Q: What surface does the nanobody cover on this target, a putative HTH-type transcriptional regulator from Archaea?

The target sequence is: MTSGFLDDKFYEELAEFCKGQANPKRLKILHLLSDGEKTVGEISRMLGIPQANISQHLGYMRRAGVVKARRVGSTVYYSVADSRISEACGLISQVVADRIGITVREKAR

The starting nanobody is: DVQLQASGGGSVQAGGSLRLSCVASQNIFYFGIKGWYRQVPGSQRERVALIYDDNTLYAGSVEGRFTISRDNAKNSIYLQMNNLKPEDSAVYYCRAGNWLAYWGQGTQVTVSS

A: It covers a mostly helical surface, where the target's Leu32, Met46 and Leu47 offer hydrophobic contact near the acidic Asp35 and Glu42. CDR3 reaches further helical residues around Cys89. All structures and effects here come from comparing computed predictions, not from measurement. Numbering is sequential along each chain, rather than by an antibody scheme.

Q: What does G32T do in CDR1?

A: It leaves predicted affinity about the same. Threonine rests against the target's His31, which glycine only grazes, but the binder's Ile33 loses contact with Leu32 and Asp35. Gains and losses may cancel, and the starting design stays the parent.

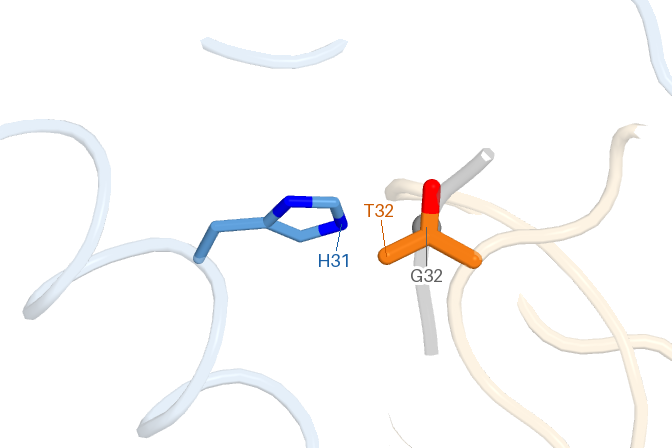
G32T beside the target's His31, with the old side chain gray, the new one orange and target residues blue. These views use one predicted model apiece and draw its polar contacts as dashes; the discussion ignores those that don't recur across predictions.

Q: And G32P/N55Y/R95K?

A: This mutant ranks far worse and cannot be placed reliably. In the parent, Asn55 of CDR2 hydrogen-bonds to the backbone of the target's Met46, and Arg95 of CDR3 forms a salt bridge with Asp35. Proline might distort CDR1, or tyrosine crowd the interface, but their effects cannot be separated.

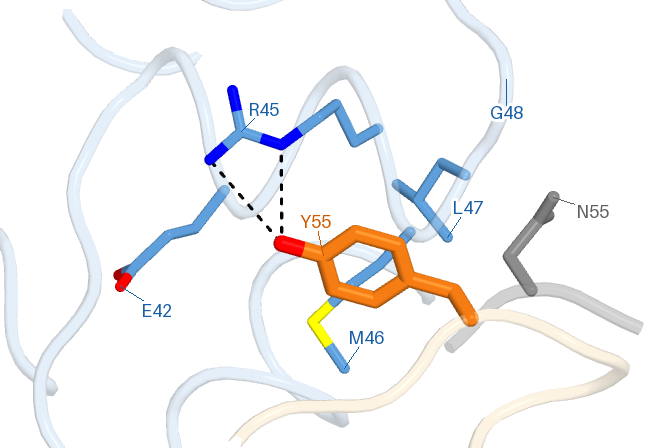
N55Y with the target's Arg45, Met46 and Leu47.

Q: What about Y52R in CDR2?

A: It is predicted to weaken binding greatly, leaving the binding position uncertain. Tyr52 hydrogen-bonds to the target's His31 and lies against Leu32, Met46 and Leu47. A charged arginine probably suits that greasy patch poorly.

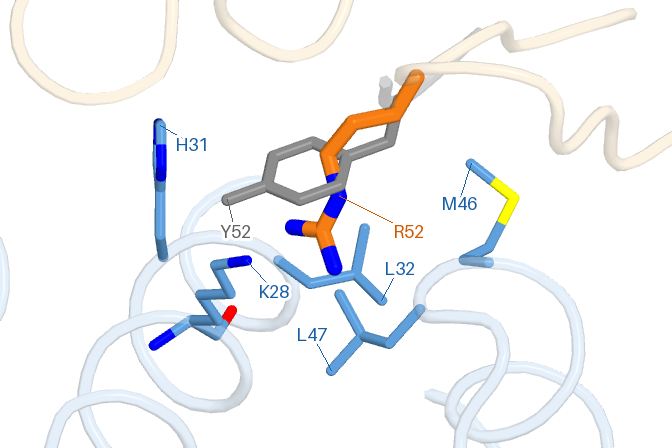
Y52R laid onto the parent's pose, near the target's His31, Leu32, Met46 and Leu47.

Q: How does Y30L/N55V/L57I fare?

A: It ranks worse, with no dependable placement. The parent's Tyr30 has no consistent target contact, while Leu57 sits against the target's Glu42, Arg45 and Met46. Valine also lacks Asn55's hydrogen-bonding amide, but no single change can be blamed.

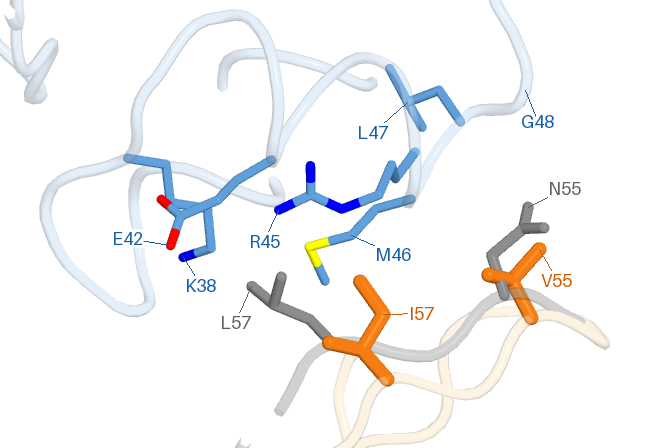
L57I and N55V near the target's Glu42, Arg45 and Met46.

Q: What happens with L57P?

A: It is expected to reduce affinity sharply, and no trustworthy complex emerges. Proline cannot match leucine's reach toward the target's Met46 and lacks a backbone NH, so it may disturb both packing and the shape of CDR2.

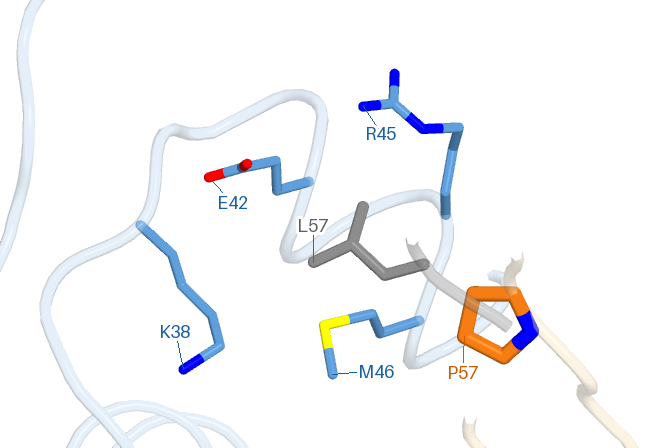
L57P with the target's Glu42, Arg45 and Met46.

Q: And N98D in CDR3?

A: It is computed to be about neutral, so Asn98 stays. Both residues hydrogen-bond to the target's His31 through their backbone, which may explain why the added charge matters little.

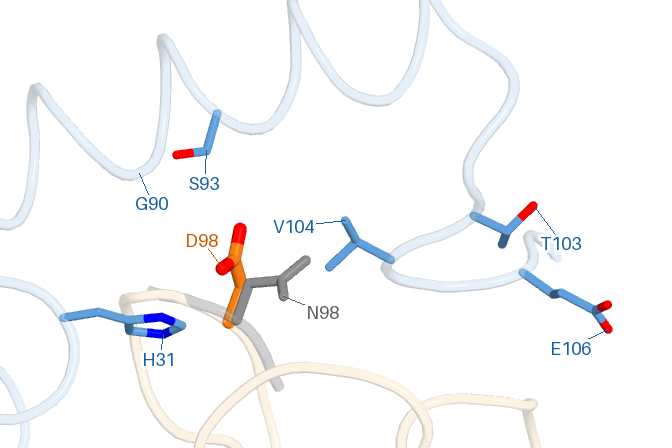
N98D near the target's His31, Ser93 and Val104.

Q: What about F31G/T56S/L57Q?

A: The mutant is predicted to bind far worse, and its placement is unreliable. It removes the Phe31 ring from the target's Ile102, trims the peripheral Thr56 and puts a polar group where Leu57 meets Met46. Lost hydrophobic contact is a plausible collective cause.

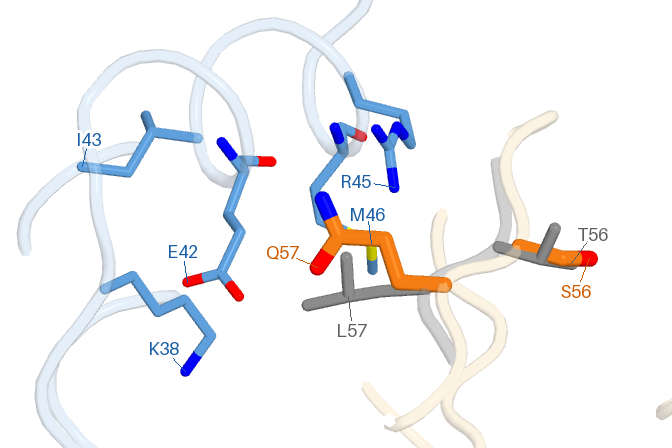
L57Q and T56S laid onto the parent's pose, near the target's Glu42, Arg45 and Met46.

Q: What does G97S do in CDR3?

A: It is expected to enhance affinity, and this mutant becomes the parent. Glycine makes no regular contact, whereas serine meets the target's Asp35, and the binder's Arg95 gains a hydrogen bond to that residue's backbone. A snugger fit around Asp35 apparently outweighs the loss of Tyr52's contacts and Asn98's backbone hydrogen bond with His31.

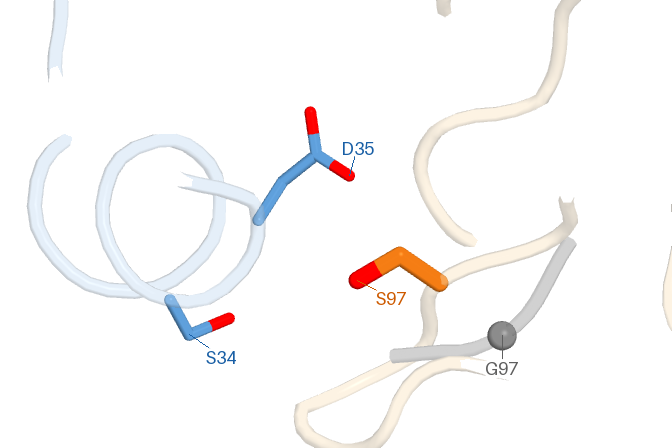
G97S by the target's Ser34 and Asp35, with the old binder laid onto the new pose.

Q: How about Y30I in CDR1?

A: It ranks about level and is not kept. Neither side chain engages the target consistently, and the loss of contact between the binder's Tyr52 and the target's Met46 has little apparent cost.

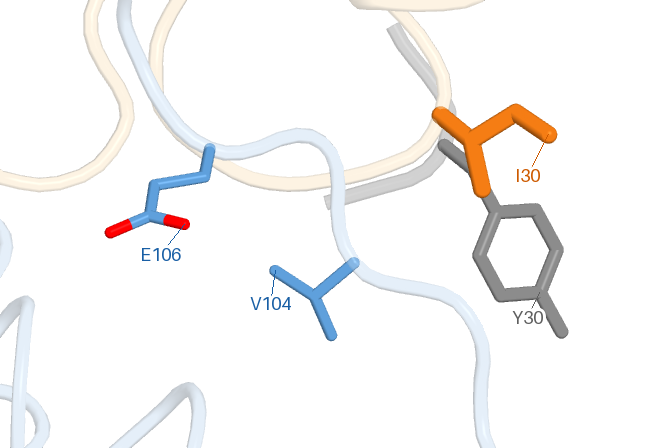
Y30I with the target's Val104 and Glu106.

Q: And Y52F?

A: Predicted binding is essentially unchanged, so tyrosine stays. Phenylalanine still touches the target's Leu32 and Leu47, though not Met46. With the hydrogen bond to His31 already absent in this parent, the ring seems to matter more than the hydroxyl.

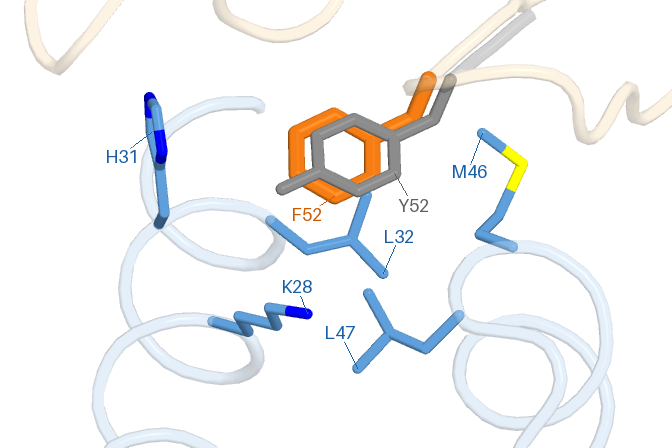
Y52F among the target's Leu32, Met46 and Leu47.

Q: What does L57I do alone?

A: It is computed to be unfavorable. Isoleucine keeps contact with the target's Met46 but trades Glu42 for Arg45, and the binder's Ile33 leaves His31. Branching nearer the backbone may fit less well in this parent.

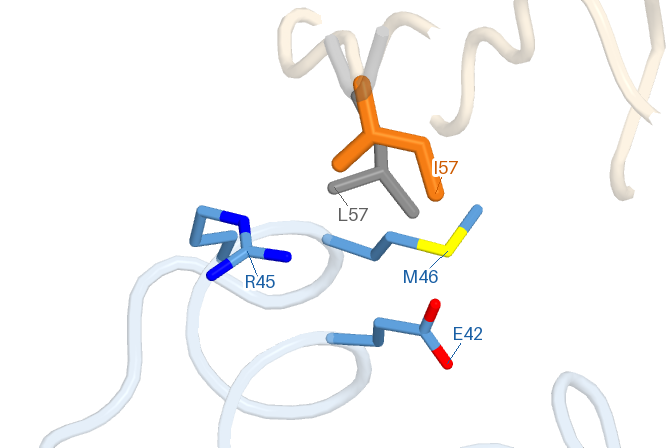
L57I with the target's Glu42, Arg45 and Met46.

Q: And L57F?

A: That mutant is predicted to bind worse. The ring touches the target's Met46 without leucine's contact to Glu42, and the binder's Ile33 moves from His31 to Met46. Extra bulk does not seem to improve the fit.

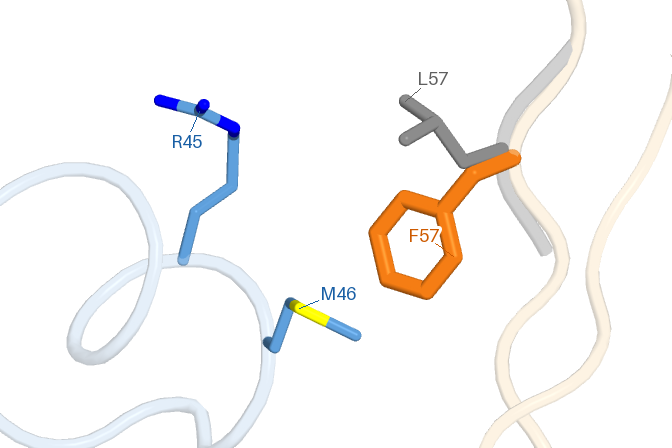
L57F by the target's Arg45 and Met46, with the old binder laid onto the new pose.

Q: What about R95K by itself?

A: It is predicted to strengthen binding and joins G97S in the parent. Lysine keeps both the salt bridge with the target's Asp35 and the hydrogen bond to its backbone, so the contacts do not explain the gain. This suggests that G32P or N55Y caused the earlier triple mutant's trouble, although the parent differs.

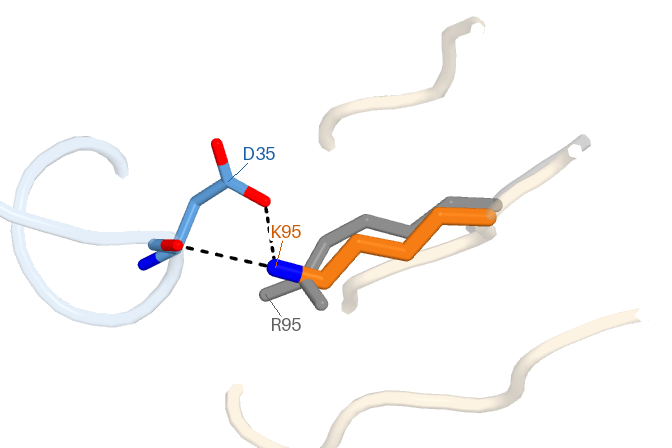
R95K with the target's Asp35.

Q: How does N98R fare?

A: It is expected to reduce affinity. In this parent Asn98 hydrogen-bonds to the target's His31, whereas arginine only brushes His31, Ser93 and Ile102. The binder's Ser97 and Trp99 gain backbone hydrogen bonds to His31, but Ser97 leaves Asp35, Lys95 loses its bond to the Asp35 backbone, and Trp99 loses its hydrogen bond to Ser93. The long side chain seems to unsettle CDR3.

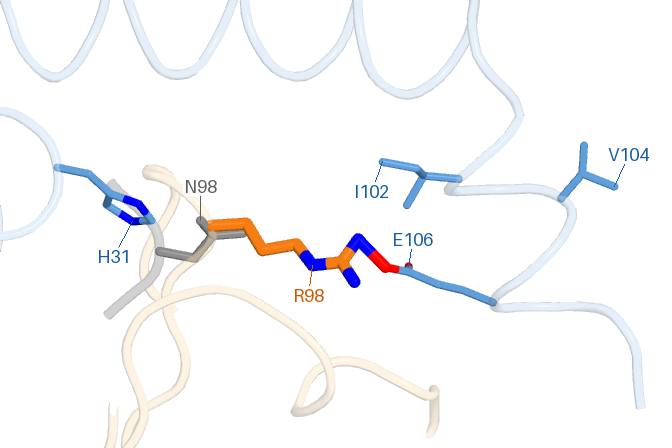
N98R near the target's His31, Ile102 and Val104.

Q: And K34F/N55V/L57I?

A: It ranks better, and all three changes enter the parent. Position 34 in CDR1 has no consistent target contact as lysine or phenylalanine. Val55 gives up the hydrogen bond to the target's Met46 and nestles against Arg45 and Met46, while Ile57 retains contact with Glu42 and Met46. The binder shifts, losing Tyr37's hydrogen bond to Asp35 and the contacts of Ile33 with His31 and Leu50 with Met46.

L57I ranks worse alone, as does N55V/L57I with Y30L, both in earlier parents. The benefit therefore seems to depend on context, and no single change earns the credit.

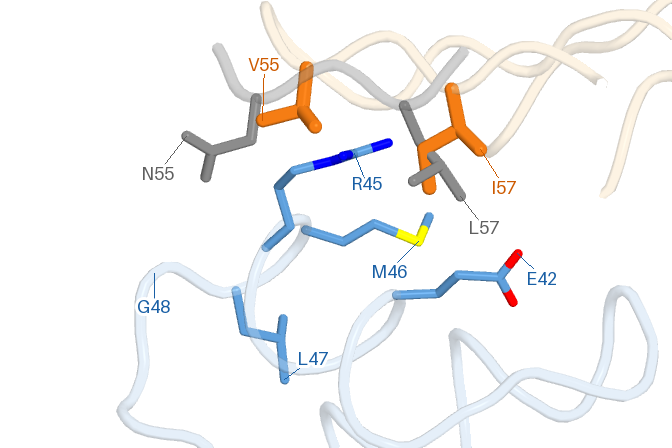
L57I and N55V with the target's Glu42, Arg45, Met46 and Leu47.

Q: What does Y30R/V55W/W99M do?

A: It is computed to be strongly unfavorable, with no credible placement. The parent's Tyr30 now touches the target's Ala108, and Val55 fits against Arg45 and Met46. Trp99 spans Leu30, His31, Ser86, Cys89 and Gly90 and hydrogen-bonds to Ser93. Methionine offers neither that broad ring nor its NH, though added charge at 30 or bulk at 55 could also be responsible.

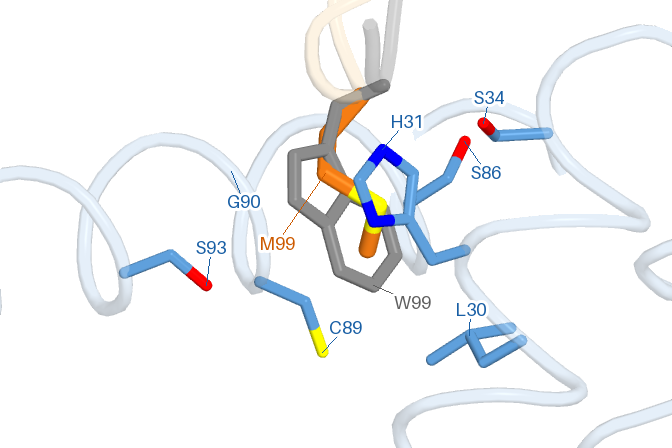
W99M among the target's Leu30, His31, Cys89, Gly90 and Ser93.

Q: Which design comes out best overall?

A: The one carrying K34F/N55V/L57I/R95K/G97S, which ranks far better than the start and has a confidently predicted interface.

Its sequence is: DVQLQASGGGSVQAGGSLRLSCVASQNIFYFGIFGWYRQVPGSQRERVALIYDDVTIYAGSVEGRFTISRDNAKNSIYLQMNNLKPEDSAVYYCKASNWLAYWGQGTQVTVSS

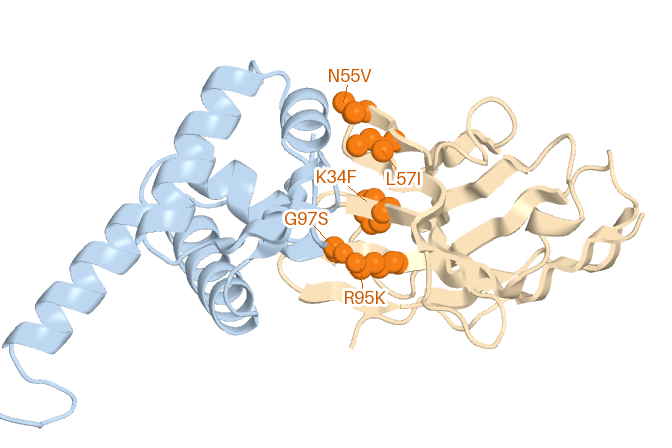
The whole final complex, with the target pale blue, the binder pale orange and side chains that differ from the start as orange spheres.

Q: What does this target want from a binder?

A: The predictions favor a positive charge and a small polar neighbor at the target's Asp35: Lys95 supplies the salt bridge and Ser97 a hydrogen bond. Around the target's Leu32 and Met46, they favor hydrophobic contact, with Ile33, an aromatic ring at 52 and compact aliphatic residues at 55 and 57. Val55 and Ile57 are supported only together with Phe34.

The best design also retains Trp99 against the helices, Asn98 at the target's His31, Phe31 against Val104 and Lys107, and the framework's Arg47 paired with Glu42. None of these is shown to be essential on its own.

The predictions disfavor arginine at 52 or 98 and proline or phenylalanine at 57. They also caution against judging a change apart from its neighbors, since isoleucine at 57 ranks worse alone yet belongs to the best combination.